Editing a nanobody against an acylphosphatase-like protein

The binder covers a helical face and the neighboring loops of an acylphosphatase-like domain-containing protein from Methanomicrobiales, a surface that mixes hydrophobic and charged side chains. Every structure and change in binding described here is computed, with nothing measured at the bench.

Target sequence: MKRVKIISKGYVQGVGYREHVRNATFRKNISGYVQYLESDDVEIIAEGQESDLRNFIKEINVSEYPIDVQDMNVTWQEPTGDLKKFEIIRGDKDQELFELIDVAVTRLCRVFENTSMNQEK

Starting nanobody (VHH): QVQLQESGGGLVQAGGSLRLSCTYSGQIENILFVGWFRQAPGKERETVATIFPGLNLTQYADAVKGRFTISRDNAKDTVYLEMNSLKPEDTAVYYCASRSMSGSSLRYTNWGQGTQVTVSS

Residues are numbered sequentially along each chain, not by an antibody scheme. At the start, the binder's framework and CDR2 meet target F98, while CDR1 and CDR2 lie against target V105 and C109. CDR3 spans the helix and the loops, reaching target D102 and T106 on one side and Y11, V15, Y65 and P66 on the other.

1. L55F/S105G outperforms the starting design in silico, and both edits are carried forward. In CDR3, S105 rested against target Y11, whereas G105 makes a backbone hydrogen bond to target Y65. Binder L106 also gains contact with target D102, and binder S104 eases away from Y11. Glycine's flexibility may let the loop settle differently. Position 55 in CDR2 has no consistent contact before or after, though its share cannot be separated.

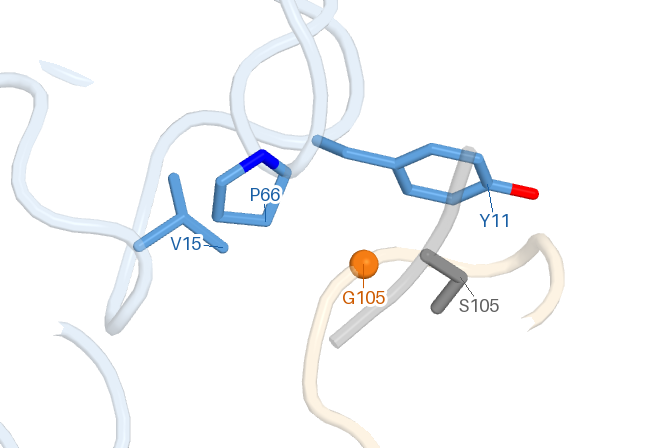
S105G near target Y11, V15 and P66, with the old side chain gray, the new residue orange and the target blue. Only one of the repeated predictions is pictured each time, with dashes for its possible hydrogen bonds; the discussion ignores those that don't recur across predictions.

2. R99I is predicted to impair binding severely relative to the best design so far. This CDR3 arginine forms a salt bridge with target D102 and a hydrogen bond with target T106. Isoleucine can supply neither, which probably explains why the mutant cannot be placed reliably on the target.

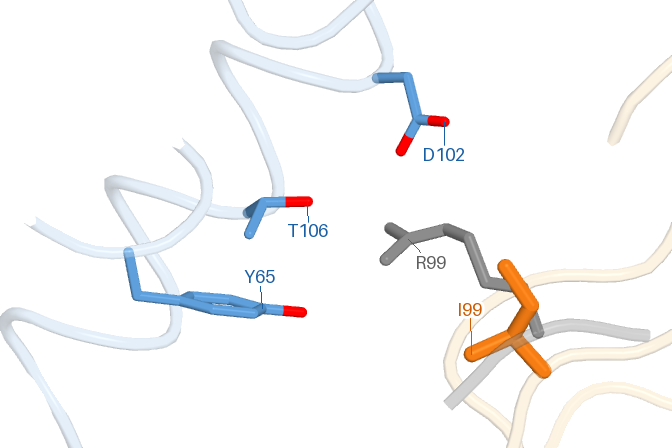
R99I overlaid on the earlier pose, with target Y65, D102 and T106.

3. With L106F/Y108T, predicted affinity decreases sharply. In CDR3, L106 nestles among target V15, P66, D102, V103 and T106, while Y108 only grazes target D102. A phenyl ring may be too bulky for the leucine's niche, but the mutant has no dependable binding geometry, and either edit could be responsible.

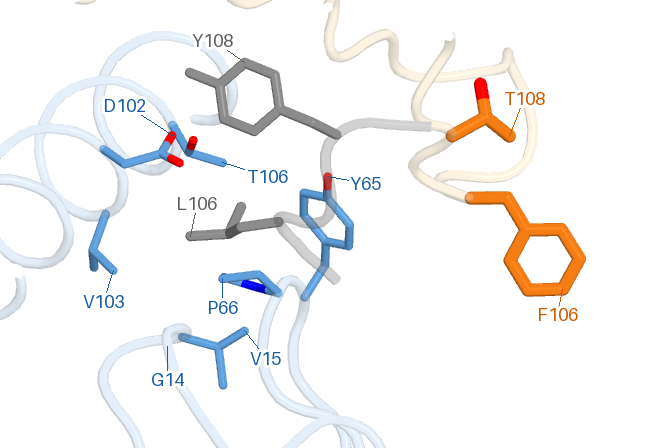
L106F/Y108T overlaid on the earlier pose, with target V15, P66, D102 and T106.

4. Y108K is strongly disfavored by the calculation, and its position on the target is uncertain. The tyrosine's slight contact with target D102 does not explain so large an effect. Its ring may help support the shape of CDR3. This also cautions against blaming the previous result on L106F alone.

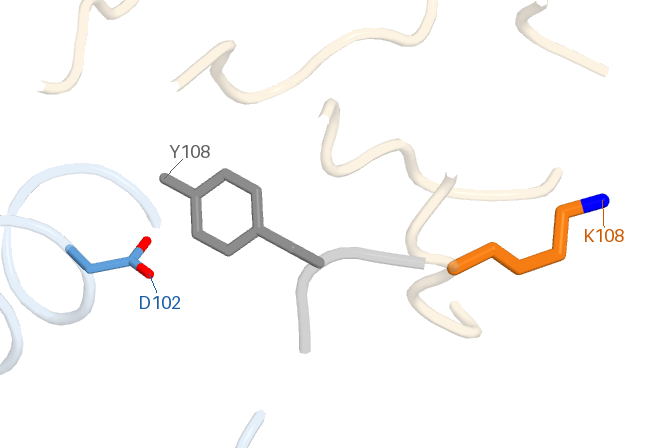
Y108K overlaid on the earlier pose, beside target D102.

5. T50L underperforms by a wide margin in silico. The small CDR2 threonine sits against target F98, and no convincing complex emerges with leucine there. A more hydrophobic residue might seem a natural partner for phenylalanine, but there may be no room for the longer side chain.

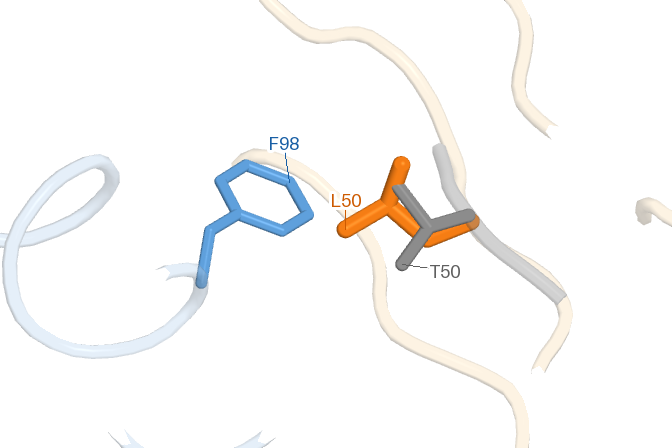
T50L overlaid on the earlier pose, beside target F98.

6. F33Y/G105D greatly decreases predicted affinity and leaves the binding mode unresolved. F33 in CDR1 had contacted target D102 and V105, and the binder's G105 backbone had bonded to target Y65. The added hydroxyl could crowd the helix, or aspartate could restrict the loop and bring an unwelcome charge.

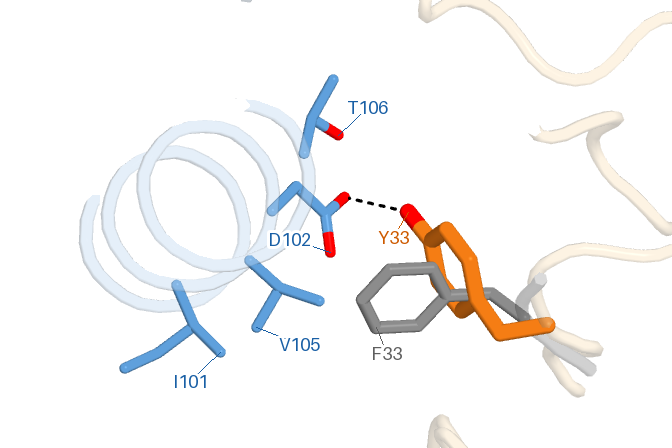
F33Y with target I101, D102, V105 and T106.

7. L32R/R99F is heavily disfavored by the calculation, which finds no trustworthy arrangement. Arginine puts a charge where CDR1's L32 touched target C109, and phenylalanine cannot reproduce R99's polar bonds to target D102 and T106. Given R99I, losing the arginine may be enough, so the effect of L32R remains unknown.

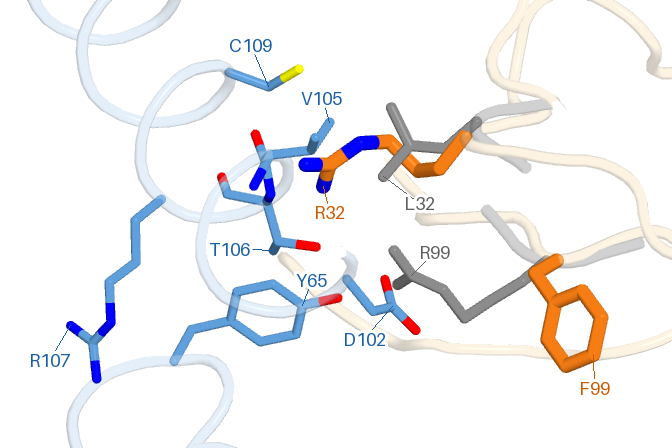
L32R/R99F overlaid on the earlier pose, with target D102, T106 and C109.

8. S104K/Y108H is predicted to impair binding greatly. Both CDR3 residues had only glancing contacts, S104 with target Y11 and Y108 with target D102, and the mutant gives no reliable complex to inspect. The contacts explain little, although the result again fits a supporting role for the binder's tyrosine.

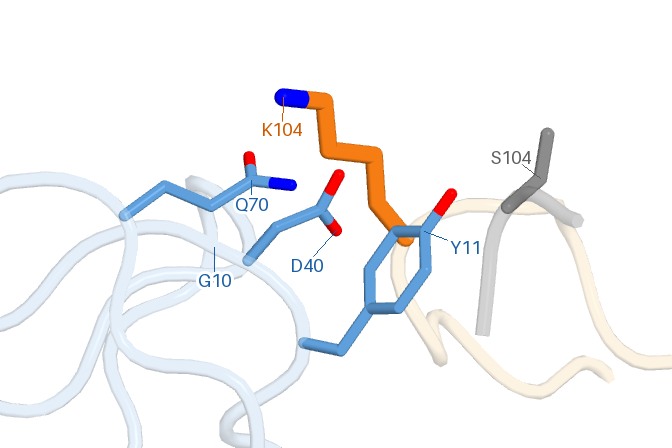
S104K with target G10, Y11, D40 and Q70.

9. With S102D/S104P, predicted affinity increases, and the pair is kept. Binder S102 merely brushed target Y65, but the new aspartate forms a salt bridge with target R110. Proline sits more fully against target Y11 than serine did and may stiffen CDR3. The backbone hydrogen bond to target Y65 shifts from binder G105 to G103. Charge pairing and loop shape could both contribute.

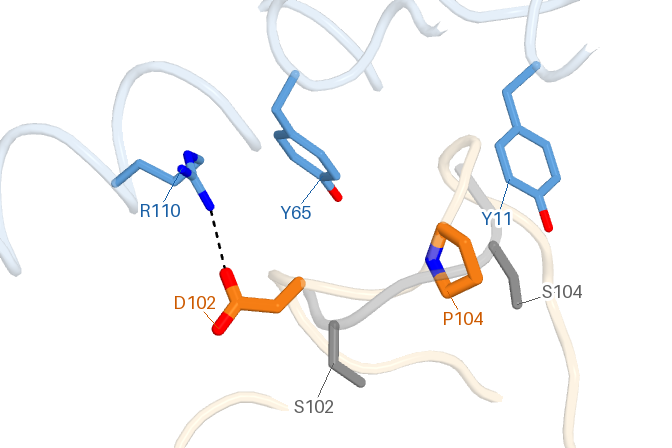
S102D/S104P with target Y11, Y65 and R110.

10. F52Y/L106I markedly underperforms the best design so far in silico. In CDR2, Y52 retains contact with target I101 and V105 and adds a hydrogen bond to target D102. However, I106 keeps only the leucine's helix contacts, losing target V15, Y65 and P66, and binder M101 and G103 lose their backbone bonds to Y65. The loosened hold on the target's loops appears to outweigh the new bond.

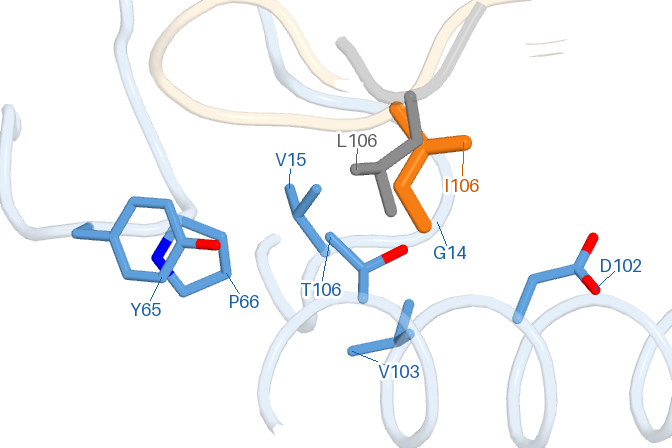
L106I with target V15, Y65, P66, D102, V103 and T106.

11. G103S is favored by the calculation and is carried forward. Serine preserves the glycine's backbone hydrogen bond to target Y65. Elsewhere, binder L32, F33 and F52 regain contacts with target T106, D102 and C109, respectively, while F52 leaves target I101 and binder Q59 leaves target L97. The serine gains no contact of its own, so its benefit may come from a subtle repositioning.

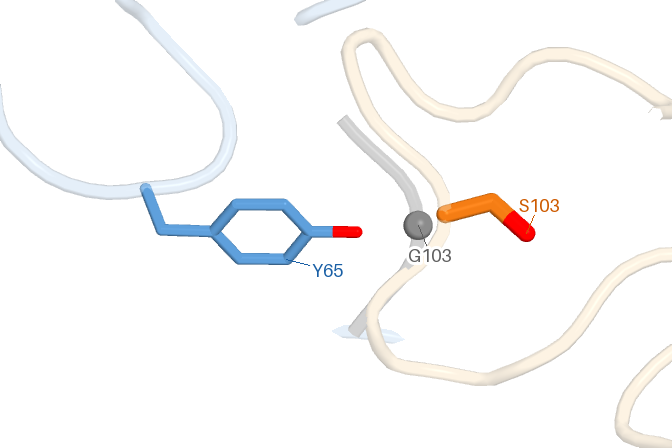
G103S beside target Y65.

12. For L106Y/Y108K, predicted affinity decreases steeply, with no well-defined complex. A large, polar ring replaces the leucine wedged between the target's helix and loops, and lysine replaces the tyrosine that skims target D102. Since Y108K was already damaging alone, this says little about L106Y itself.

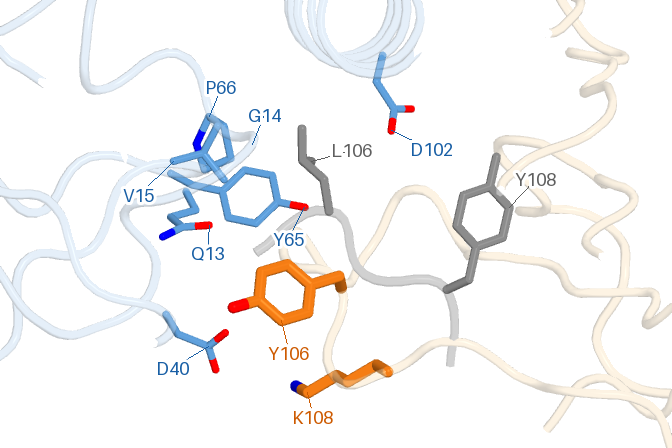
L106Y/Y108K overlaid on the earlier pose, with target V15, Y65, P66 and D102.

13. F52L/S103E underperforms in silico. The smaller L52 still meets target V105 but no longer reaches C109, and binder L32 shifts from target T106 to V105. E103 keeps the backbone bond to target Y65. Reduced coverage of the helix is a plausible cause, though the glutamate's charge could also matter.

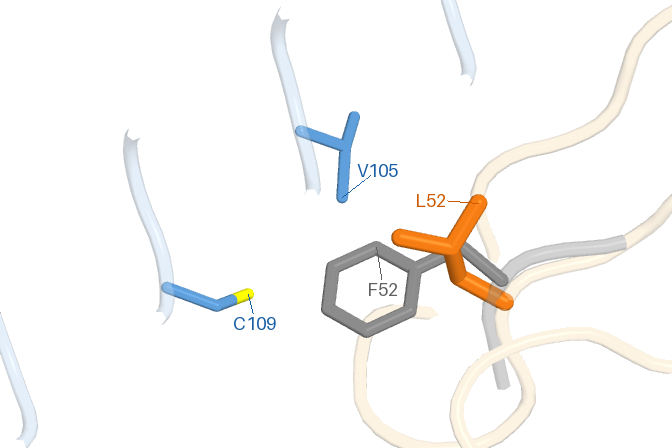
F52L with target V105 and C109.

14. R99N/G105F is predicted to impair binding drastically, and the mutant's placement is unclear. Asparagine is neutral and so cannot replace the salt bridge to target D102. Phenylalanine adds bulk where glycine lay lightly against target Y11, Q13, V15 and P66. Either could hurt, and the result agrees with the other replacements of R99.

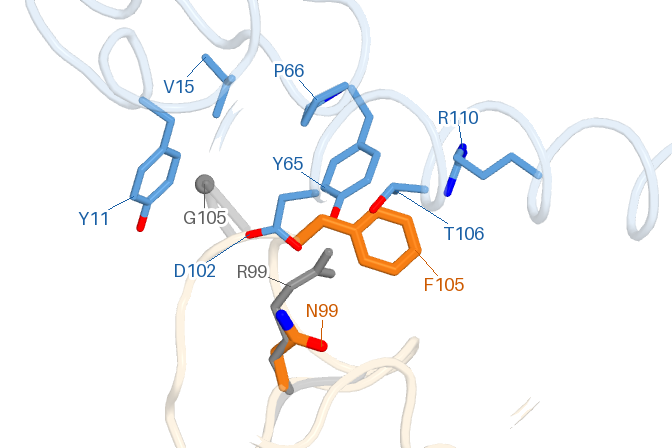
R99N/G105F overlaid on the earlier pose, with target Y11, V15, P66, D102 and T106.

15. S103I/L106Y is strongly disfavored by the calculation. I103 loses the backbone bond to target Y65. Y106 leaves the leucine's niche, lying instead against target F98, E99 and D102, with a hydrogen bond from its backbone to that of target G14. This suggests that the ring does not fit the original site, although isoleucine may also distort CDR3.

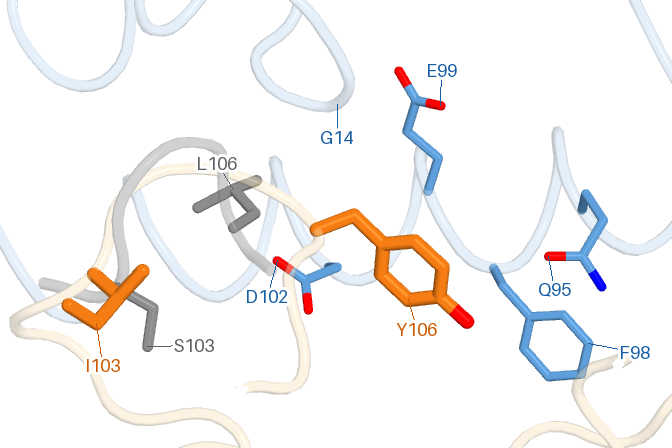
S103I/L106Y with target G14, F98, E99 and D102, the old binder overlaid on the new pose.

16. F33S/S100G is predicted to improve binding, and both edits are kept. Serine gives up F33's contacts with target D102 and V105, while position 100 in CDR3 has no lasting contact in either form. Binder F55 now settles against target V105 and C109 as F52 releases C109. A smaller CDR1 residue or a more flexible CDR3 may allow this rearrangement, but neither edit is tested alone.

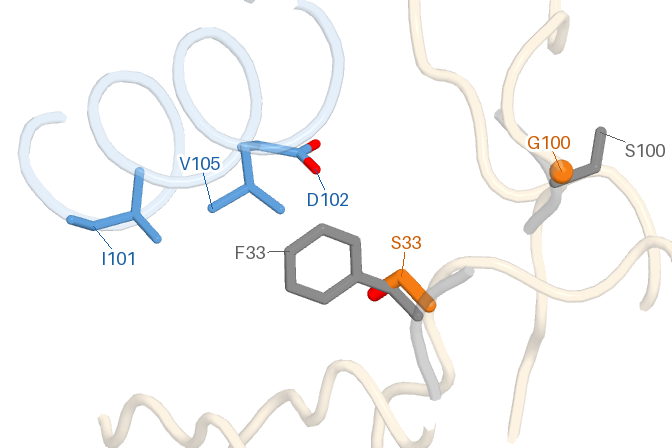
F33S/S100G with target I101, D102 and V105.

The best design overall is mutant 16, which carries F33S/L55F/S100G/S102D/G103S/S104P/G105 in place of the original residues, the glycine at 105 coming from S105G. It far outperforms the starting nanobody in silico, and its interface is predicted with confidence.

Final sequence: QVQLQESGGGLVQAGGSLRLSCTYSGQIENILSVGWFRQAPGKERETVATIFPGFNLTQYADAVKGRFTISRDNAKDTVYLEMNSLKPEDTAVYYCASRGMDSPGLRYTNWGQGTQVTVSS

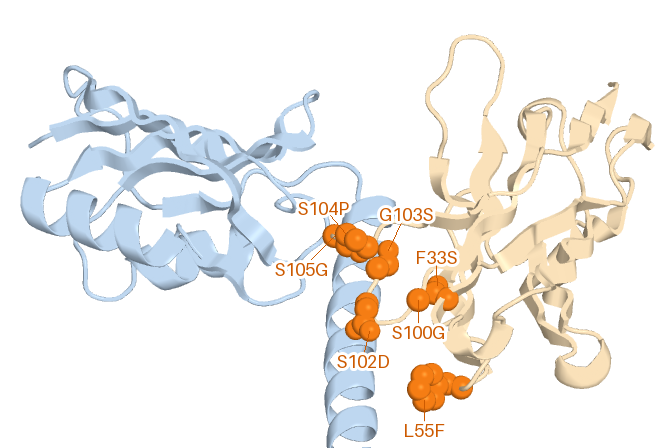
The whole final complex, with the target pale blue, the binder pale orange and side chains that differ from the start as orange spheres.

The predictions favor a binder whose CDR3 holds the target's helix and loops together. They favor arginine at binder position 99, paired with target D102 and T106, and leucine at 106, fitted between the helix and target V15, Y65 and P66. Around these, binder M101 and S103 make backbone bonds to target Y65, an aspartate at 102 pairs with target R110, and proline at 104 covers target Y11, followed by a compact glycine. Along the helix, the favored design has a small threonine at 50 against target F98, and phenylalanines at 52 and 55 over target I101, V105 and C109. A large residue at binder position 33 is dispensable in this setting.

The clearest things to avoid are removing binder R99, enlarging T50 to leucine and replacing Y108 with lysine, however slight the tyrosine's contact looks. Aromatic residues or isoleucine at binder position 106 are also disfavored in every mutant that carries them, though always alongside another edit.